# Heavy and light chain mutations in an antibody against adenine phosphoribosyltransferase

The target is adenine phosphoribosyltransferase from Actinomycetota.

Target sequence: MTSLRPEDFATTPDWPKPGVLFYDIGPVMRDAALLATTTGELIDLSRELVGDVDYVVAPEARGFLFGPALAVALGAGFIPARKPDKLPPKTSSADYALEYGVEQLHIHDHELDGARVLIHDDLLATGGTACALVELMSRAGAVAVGASFVSEIPSLAGREALAELPVAALVTLG

Starting antibody, heavy and light variable domains: VH: QVQLVQSGAEVKKPGSSVKVSCKASGGNSNIRNWFISWVRQAPGQGLEWMGGIWPQYDITNYAQKFQGRVTITADESTSTAYMELSSLRSEDTAVYYCARNQAPVPMDVWGQGTTVTVSS VL: DIQMTQSPSSVSTSVGDRVTITCRASQDINEYVAWYQQKPGKAPKLLIYDADILHSGVPSRFSGSGSGTDFTLTISTLQPEDFATYYCQQDNEYPWTFGGGTKVDIK

Co-folded model of the target and the binder:
Amino acid sequence: MTSLRPEDFATTPDWPKPGVLFYDIGPVMRDAALLATTTGELIDLSRELVGDVDYVVAPEARGFLFGPALAVALGAGFIPARKPDKLPPKTSSADYALEYGVEQLHIHDHELDGARVLIHDDLLATGGTACALVELMSRAGAVAVGASFVSEIPSLAGREALAELPVAALVTLG
Amino acid sequence: QVQLVQSGAEVKKPGSSVKVSCKASGGNSNIRNWFISWVRQAPGQGLEWMGGIWPQYDITNYAQKFQGRVTITADESTSTAYMELSSLRSEDTAVYYCARNQAPVPMDVWGQGTTVTVSS
Amino acid sequence: DIQMTQSPSSVSTSVGDRVTITCRASQDINEYVAWYQQKPGKAPKLLIYDADILHSGVPSRFSGSGSGTDFTLTISTLQPEDFATYYCQQDNEYPWTFGGGTKVDIK
Repeated sequence: MTSLRPEDFATTPDWPKPGVLFYDIGPVMRDAALLATTTGELIDLSRELVGDVDYVVAPEARGFLFGPALAVALGAGFIPARKPDKLPPKTSSADYALEYGVEQLHIHDHELDGARVLIHDDLLATGGTACALVELMSRAGAVAVGASFVSEIPSLAGREALAELPVAALVTLG
Repeated sequence: QVQLVQSGAEVKKPGSSVKVSCKASGGNSNIRNWFISWVRQAPGQGLEWMGGIWPQYDITNYAQKFQGRVTITADESTSTAYMELSSLRSEDTAVYYCARNQAPVPMDVWGQGTTVTVSS
Repeated sequence: DIQMTQSPSSVSTSVGDRVTITCRASQDINEYVAWYQQKPGKAPKLLIYDADILHSGVPSRFSGSGSGTDFTLTISTLQPEDFATYYCQQDNEYPWTFGGGTKVDIK
């Protein structure tokens, strides 16, 4: 099976703002063989990184692409995390706004006392989202024991933002 | 680490053109997925964005002030971007910088600057 | 074009002081403001982007805040090496535009 490569992603310029390049994992998701390979490699990477965990925590929306399958394979529960709703202004139609609707998952302080969690997302860029998830889990009483990603852009220093954790990613972009 | 190295200083006469190069080197210097901007600074003045290019798509964006006089191009095979400014005037005397965007970070790497002096 | 109005145009201050620089956009630009430091004869250096995200390698005494139209760069404890000119820049829409700059002089 062919391993995941940077060339397997599509790109869109000037999204969500001018000067930004959006990496689109859609081609990976639509290719059955590549999807299977990527899922298997992510599972192996994560298992090697952290061993046993009680939960996998991933942010919407793209953390949900592999997060549940990863949790199932690790024998863990899956915690979907929603970030605060910051919908872009409608620029074209209600269709755009409908695609980005967000509900925040409510986890109370200490609800997860003693749980070990793996932080997961599709892309490690600056590390801001992952750091927010580490903090969220800490407030719930859980301990983040590592973070695994499908891809990373190393020049954005996300690993430095997560220096307290083991971090792994399948492919390097950028 | 990634560096942007620009061509050397130029002295030009009014009405002529200048073409400044900006070569990426070091690290992963593949400019295909970058947005490369050109920013100038006249002596004692602030920063002024001129335009930029997505090399992969050959998509350019220009500030209206420079539309028609500036041409921004890129050559992926040499990892080099170019800015050509035509119909030069004395007020085009400035230091010209190239800079890279790496999503989501804006202009995070800058060239050293190229001084262009327009005088008769 | 979005106008970025930066104030003050200059400030003289002492090592150890808190310095606050403000920038106002002519329209709502969400959080899409970057801050740059420029020393004489050098290219600008990115400090802060998306209003409040500190760029890698930038000292923690630098911070940014704001959203919408009003933005602030703060230097909590000024150091001798912080003598420079500071620029805000919006990247909400093309053309990208800069503020007029704030020169910070060490007294």

Every structure here is computed, and so is every outcome: a mutation is said to help or hurt according to how a structure prediction model rated the variant's interface, and nothing was measured. Residues are numbered sequentially along each chain.

Round 1. Two light-chain mutations in CDR-L3 came together: Y to D at position 94 and W to M at position 96. The pair was expected to hurt, so the starting antibody remained the incumbent. Y94 had hydrogen-bonded to target D14 and to the backbone of G19 while resting against D14 and P18, and W96 had covered P18 and G19. The model could place neither new side chain with confidence. One likely problem is that D94 brought a negative charge towards the target's own acidic D14, but the pair cannot show which mutation mattered more.

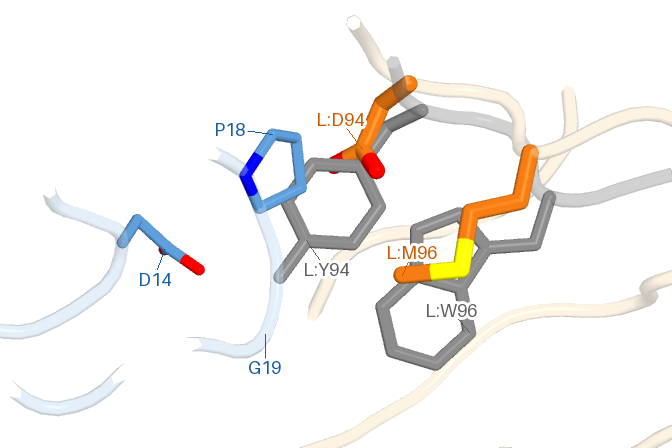
Light Y94D and W96M with target residues D14, P18 and G19; the old side chains are gray, the new ones orange and the target blue. The close-ups each come from a single predicted structure, whose polar contacts are dashed; the text counts only contacts that most of the models share.

Round 2. On the heavy chain, W became S at position 54 in CDR-H2, and R became H at position 100 in CDR-H3. Together they were expected to hurt, and the incumbent stayed. W54 had lain across target P13, D14, G19, V20 and L21 and hydrogen-bonded to D14, whereas R100 had made only slight contact with S155. Neither replacement was placed reliably. The small S54 probably could not cover the surface that the large aromatic ring had filled, although H100 changed at the same time.

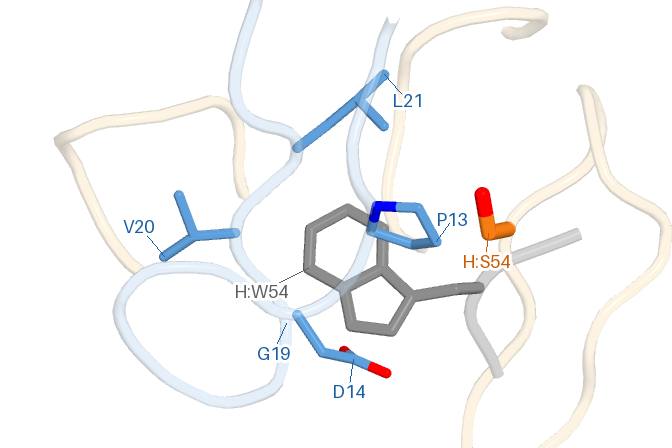
Heavy W54S with target residues P13, D14, G19, V20 and L21.

Round 3. Two more heavy-chain mutations followed: N to D at position 33 in CDR-H1 and Q to V at position 102 in CDR-H3. This pair was expected to help, and the variant became the incumbent. N33 had touched only target L21; D33 reached L21, Y23 and G174 and hydrogen-bonded to Y23. Q102 had sat against I153, and V102 met both I153 and L156, where a nonpolar side chain plausibly suits nonpolar neighbors. Nearby, A103 lost its contact with L21 and P104 its contact with L156. The gain belongs to the pair, not to either mutation alone.

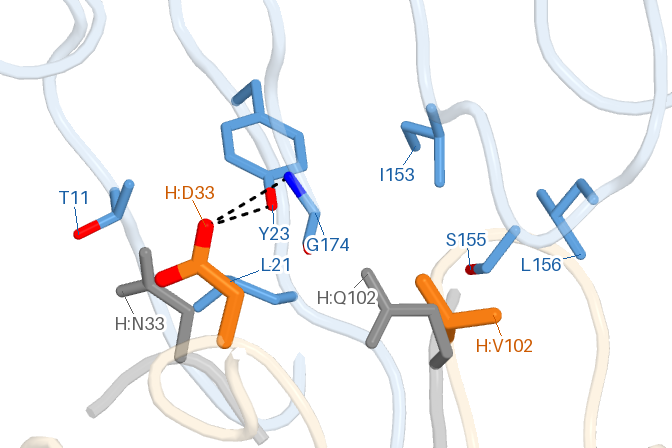
Heavy N33D and Q102V with target residues L21, Y23, I153, L156 and G174.

Round 4. Light position 32, in CDR-L1, went from Y to F. It was expected to make almost no difference, and the incumbent was kept. Both side chains lay against target K17. Since F is Y without its hydroxyl, that group probably contributed little here.

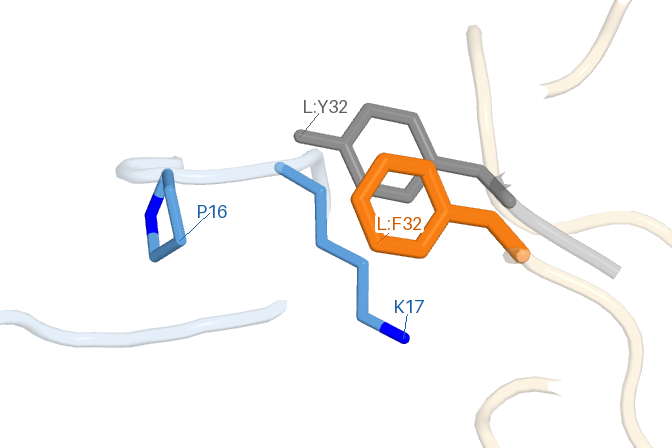
Light Y32F with target residues P16 and K17.

Round 5. The single mutation was D to M at heavy position 33. It was expected to hurt badly, and the incumbent held its place. M33 still packed against target L21, Y23 and G174, but the hydrogen bond to Y23 was gone. Because nothing else was mutated, the predicted loss can be assigned to this position: filling the space was not enough, probably because M cannot replace the polar contact D made.

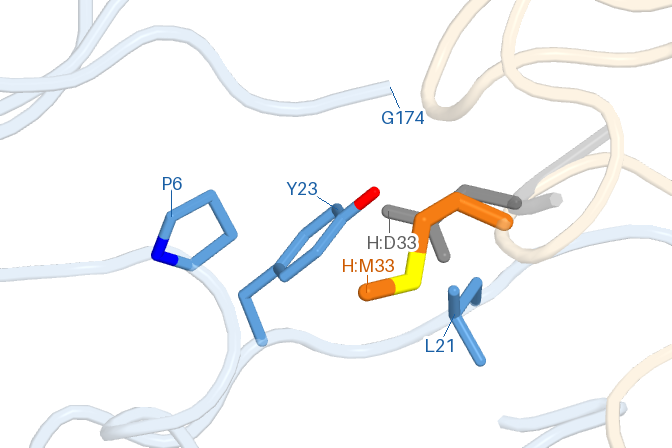
Heavy D33M with target residues L21, Y23 and G174.

Round 6. Heavy position 100 changed from R to K, which kept the positive charge. The outcome was expected to be about even, so the incumbent carried on. In this incumbent R100 hydrogen-bonded to the side chain and backbone of target S155, while K100 only grazed that residue. Around it, A103 gained contact with V20 and V102 lost contact with I153. The bonds to S155 therefore seem to have added little to the predicted binding.

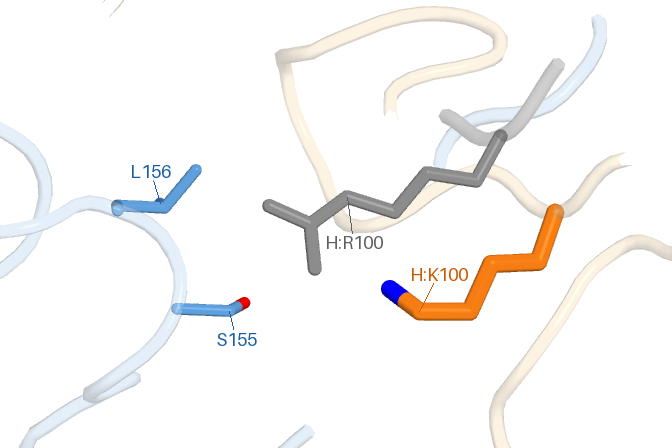
Heavy R100K with target residues S155 and L156.

Round 7. One mutation fell on each chain: heavy N to K at position 61 in CDR-H2, and light W to N at position 96 in CDR-L3. The combination was expected to hurt severely, and the incumbent was retained. N61 had been at the fringe, just reaching target D14, whereas W96 had packed on P18 and G19. The model settled on no dependable position for either new side chain. Losing the broad aromatic surface of W96 is a reasonable suspect, but K61 was never separated from it.

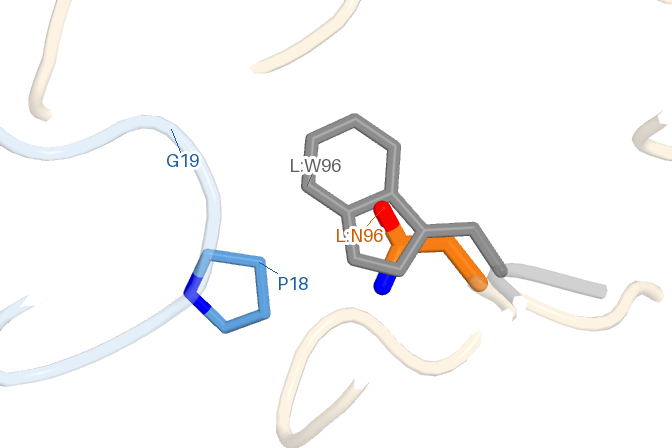
Light W96N with target residues P18 and G19.

Round 8. Heavy D became G at position 33, and heavy Y became T at position 57 in CDR-H2. A large loss was expected, leaving the incumbent in place. D33 had its contacts with target L21, Y23 and G174; Y57 had packed on P13 and hydrogen-bonded to both the side chain and backbone of T11. Neither replacement could be positioned confidently. Both are much smaller, so lost contact area probably mattered, but the two effects cannot be divided.

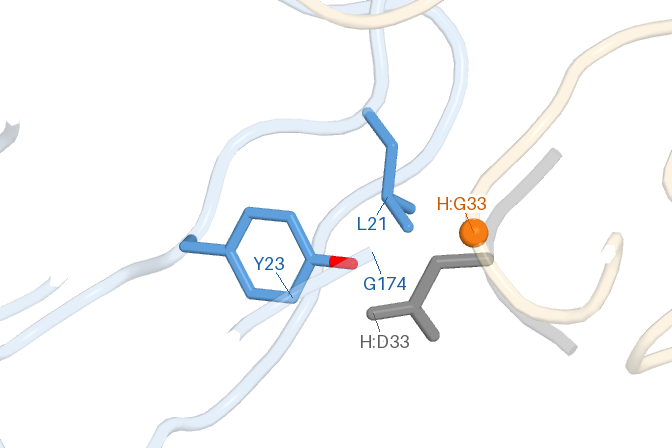
Heavy D33G with target residues L21, Y23 and G174.

Round 9. Heavy position 33 went from D to N, and light position 92, in CDR-L3, from N to D. The pair was expected to hurt, and the incumbent did not change. N33 kept the hydrogen bond to target Y23 and the contact with L21, but no longer packed on Y23 or G174. Light position 92 hardly met P18 before or after. The smaller footprint at position 33 may explain the result, which suggests that the bond to Y23 was not sufficient by itself.

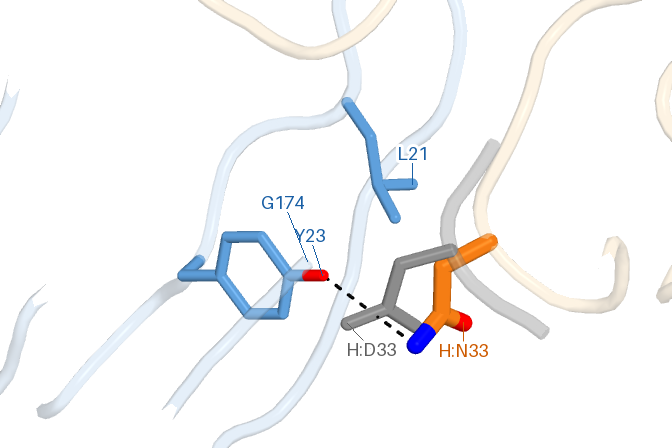
Heavy D33N with target residues L21, Y23 and G174.

Round 10. D to L at heavy position 33 was joined by Y to F at light position 94. Together they were expected to hurt greatly, so the incumbent survived. L33 touched target L21, L173 and G174 but lost Y23 altogether. F94 still lay on D14 and P18, without the hydrogen bonds Y94 had made to D14 and the backbone of G19. Heavy N101 also lost its bond to the G19 backbone, though A103 gained contact with V20. Both mutations replaced polar groups with purely nonpolar ones, a likely shared weakness.

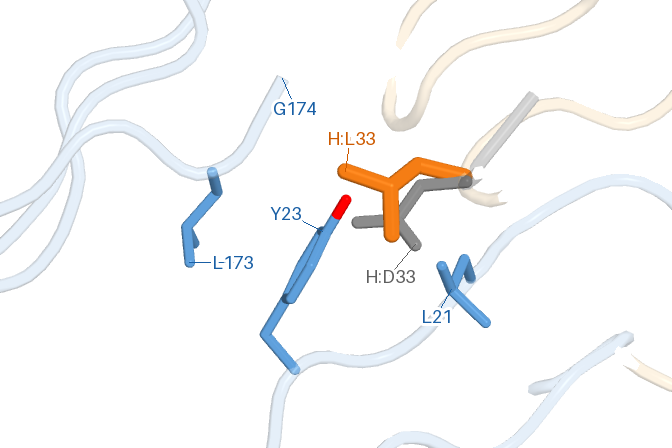
Heavy D33L with target residues L21, Y23, L173 and G174.

Round 11. Heavy A became N at position 103 in CDR-H3, and light Y became M at position 32. Hardly any change was expected, and the incumbent remained. A103 had made only light contact with target V20, L21, I153 and L156; N103 packed on V20 and L21 and hydrogen-bonded to the L21 backbone. M32 stayed against K17, as Y32 had. The contacts do not explain why the added bond brought no expected benefit.

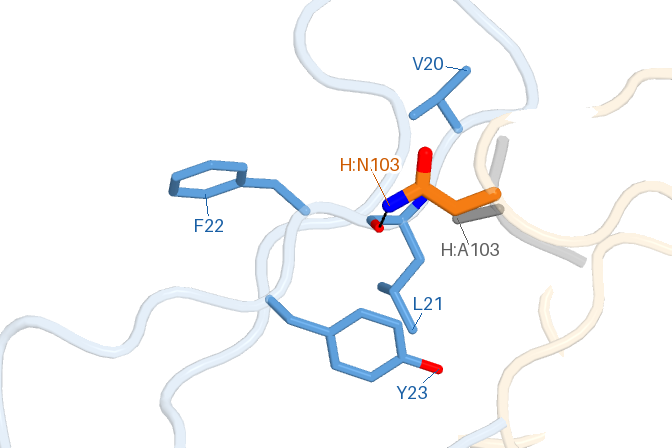
Heavy A103N with target residues V20 and L21.

Round 12. Heavy position 28, in CDR-H1, changed from N to Y, with no other mutation. This was expected to help, and the variant became the new incumbent. N28 had hydrogen-bonded to the backbone of target G174; Y28 gave that up and packed on P154 and T172 instead. A large aromatic side chain probably gains more from resting against P154 than the small polar one gained from its single bond.

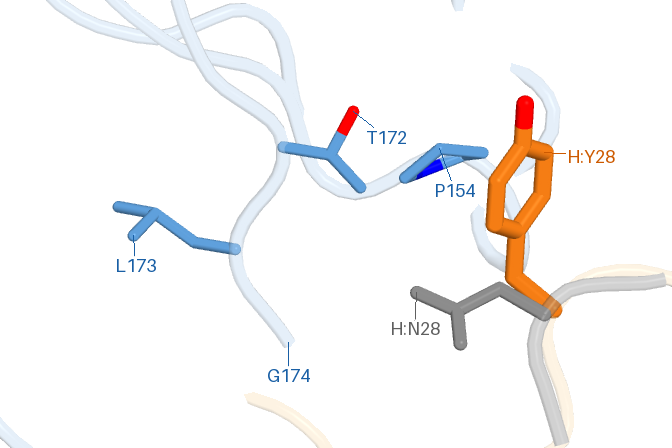
Heavy N28Y with target residues P154, T172 and G174.

Round 13. Two heavy-chain mutations were combined: D to Q at position 33 and V to T at position 102. They were expected to hurt, and the incumbent was unchanged. Q33 kept hydrogen bonds to target Y23 and the G174 backbone but no longer packed on L21 or Y23. T102 left I153 and L156 for G174. New contacts appeared from Q56 to T11, A103 to L21 and P104 to L156, while V2 and R100 lost S155. The more polar T102 may have been a poorer match for the nonpolar patch, but Q33 could equally be responsible.

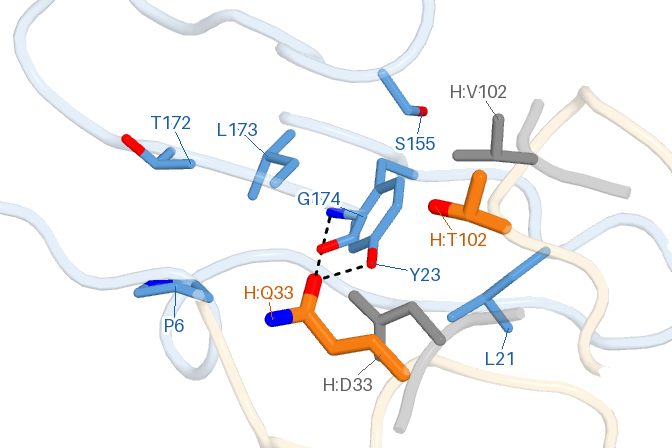
Heavy D33Q and V102T with target residues L21, Y23, S155 and G174.

Round 14. Heavy D became S at position 33, and heavy V became I at position 102. The pair was expected to hurt badly, and the incumbent stood. S33 retained only the hydrogen bond to target Y23, losing the packing on L21, Y23 and G174 and the bond to the G174 backbone. I102 met I153 and L156 just as V102 had. The contacts therefore point towards the small S33, although the pairing leaves room for doubt.

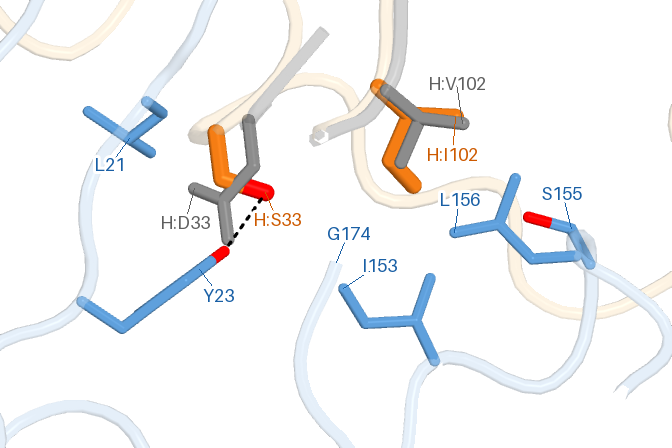
Heavy D33S and V102I with target residues L21, Y23, I153, L156 and G174.

Round 15. Heavy Q changed to I at position 56 in CDR-H2, and heavy P changed to N at position 104 in CDR-H3. Together they were expected to help, and this variant took over as the incumbent. The contacts offer no clear reason. Position 56 went from slight contact with target T11 and L21 to slight contact with T11 alone, position 104 shifted from the edge of A125 and L156 to the edge of V20, and Y57 lost its contact with L21. The credit stays with the pair.

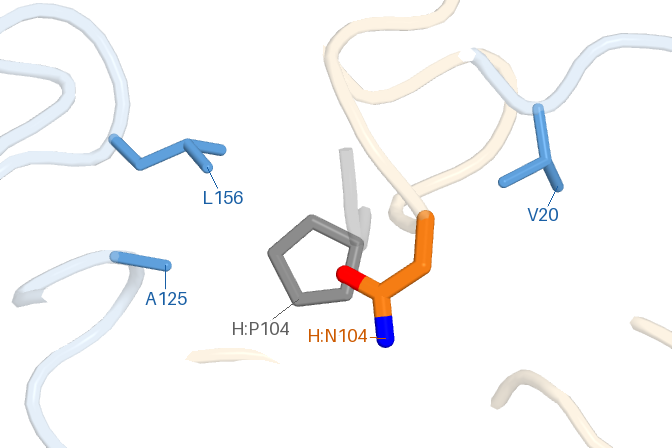
Heavy P104N with target residues V20, A125 and L156.

Round 16. Light position 96 went from W to Y. Little or no effect was expected, so the incumbent was not replaced. W96 had packed on target P18 and G19; Y96 packed on P18 and hydrogen-bonded to the backbones of P18 and G19. One aromatic side chain apparently stood in for another, with the new bonds perhaps offsetting the smaller ring.

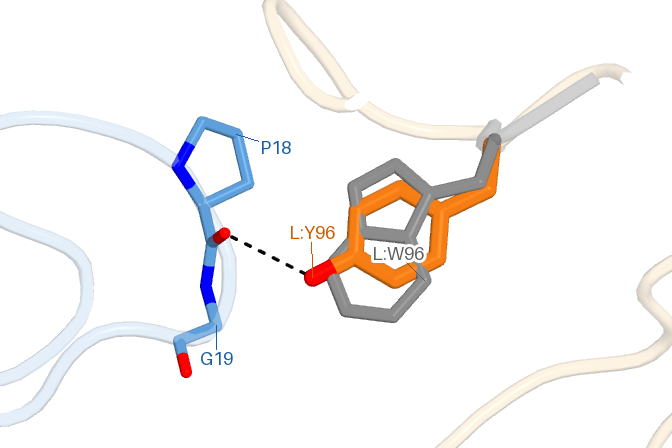
Light W96Y with target residues P18 and G19.

Round 17. Heavy Y became L at position 28, and heavy D became S at position 33. The two were expected to hurt, and the incumbent was kept. L28 still packed on target P154. S33 hydrogen-bonded to Y23 and the G174 backbone but lost its packing on L21, Y23 and G174. That lost packing is the clearer change, though L28 may have contributed.

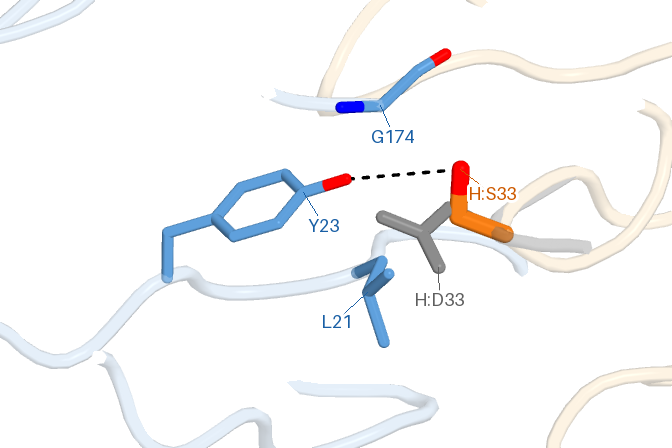
Heavy D33S with target residues L21, Y23 and G174.

The overall best was the incumbent from round 15, carrying heavy Y28, D33, I56, V102 and N104 with the light chain unchanged. It was expected to be a large improvement on the starting antibody, though the model was only moderately confident in its interface.

Final antibody, heavy and light variable domains: VH: QVQLVQSGAEVKKPGSSVKVSCKASGGYSNIRDWFISWVRQAPGQGLEWMGGIWPIYDITNYAQKFQGRVTITADESTSTAYMELSSLRSEDTAVYYCARNVANVPMDVWGQGTTVTVSS VL: DIQMTQSPSSVSTSVGDRVTITCRASQDINEYVAWYQQKPGKAPKLLIYDADILHSGVPSRFSGSGSGTDFTLTISTLQPEDFATYYCQQDNEYPWTFGGGTKVDIK

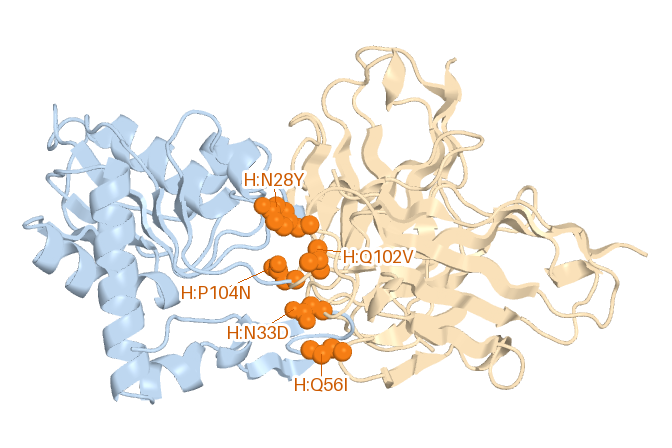
The whole final complex, with the target in pale blue, the antibody in pale orange and the side chains that differ from the start as orange spheres.

What did this target want from a binder? The predictions most clearly favored D at heavy position 33, beside target L21, Y23 and G174. It combined packing with a hydrogen bond to Y23, and every replacement tried there lost some of that and was expected to hurt. Only M was tried alone, so the other cases are supporting evidence.

At heavy position 28, a large aromatic side chain against P154 was favored over N. At light position 96, by P18 and G19, W and Y were rated alike, while M and N appeared only in losing pairs; an aromatic is the safer choice. Heavy W54 and Y57 and light Y94 made broad contacts or hydrogen bonds around T11 to L21, and changing them always accompanied an expected loss, but never in isolation. V at heavy position 102 suited I153 and L156 on the evidence of pairs only, and the benefit of I56 with N104 remains shared and unexplained.

Some positions were tolerant. Light position 32 accepted Y or F against K17, and probably M. Heavy position 100 accepted R or K, even without firm bonds to S155. Light D50 and D91 were modelled in salt bridges with K17; they were never varied, so keeping them is a sensible precaution, not a tested rule.

What the predictions advised against was trading D33 for a side chain that only fills space or only hydrogen-bonds, stripping the aromatics from the surface around P13 to L21, and placing an acidic group near D14.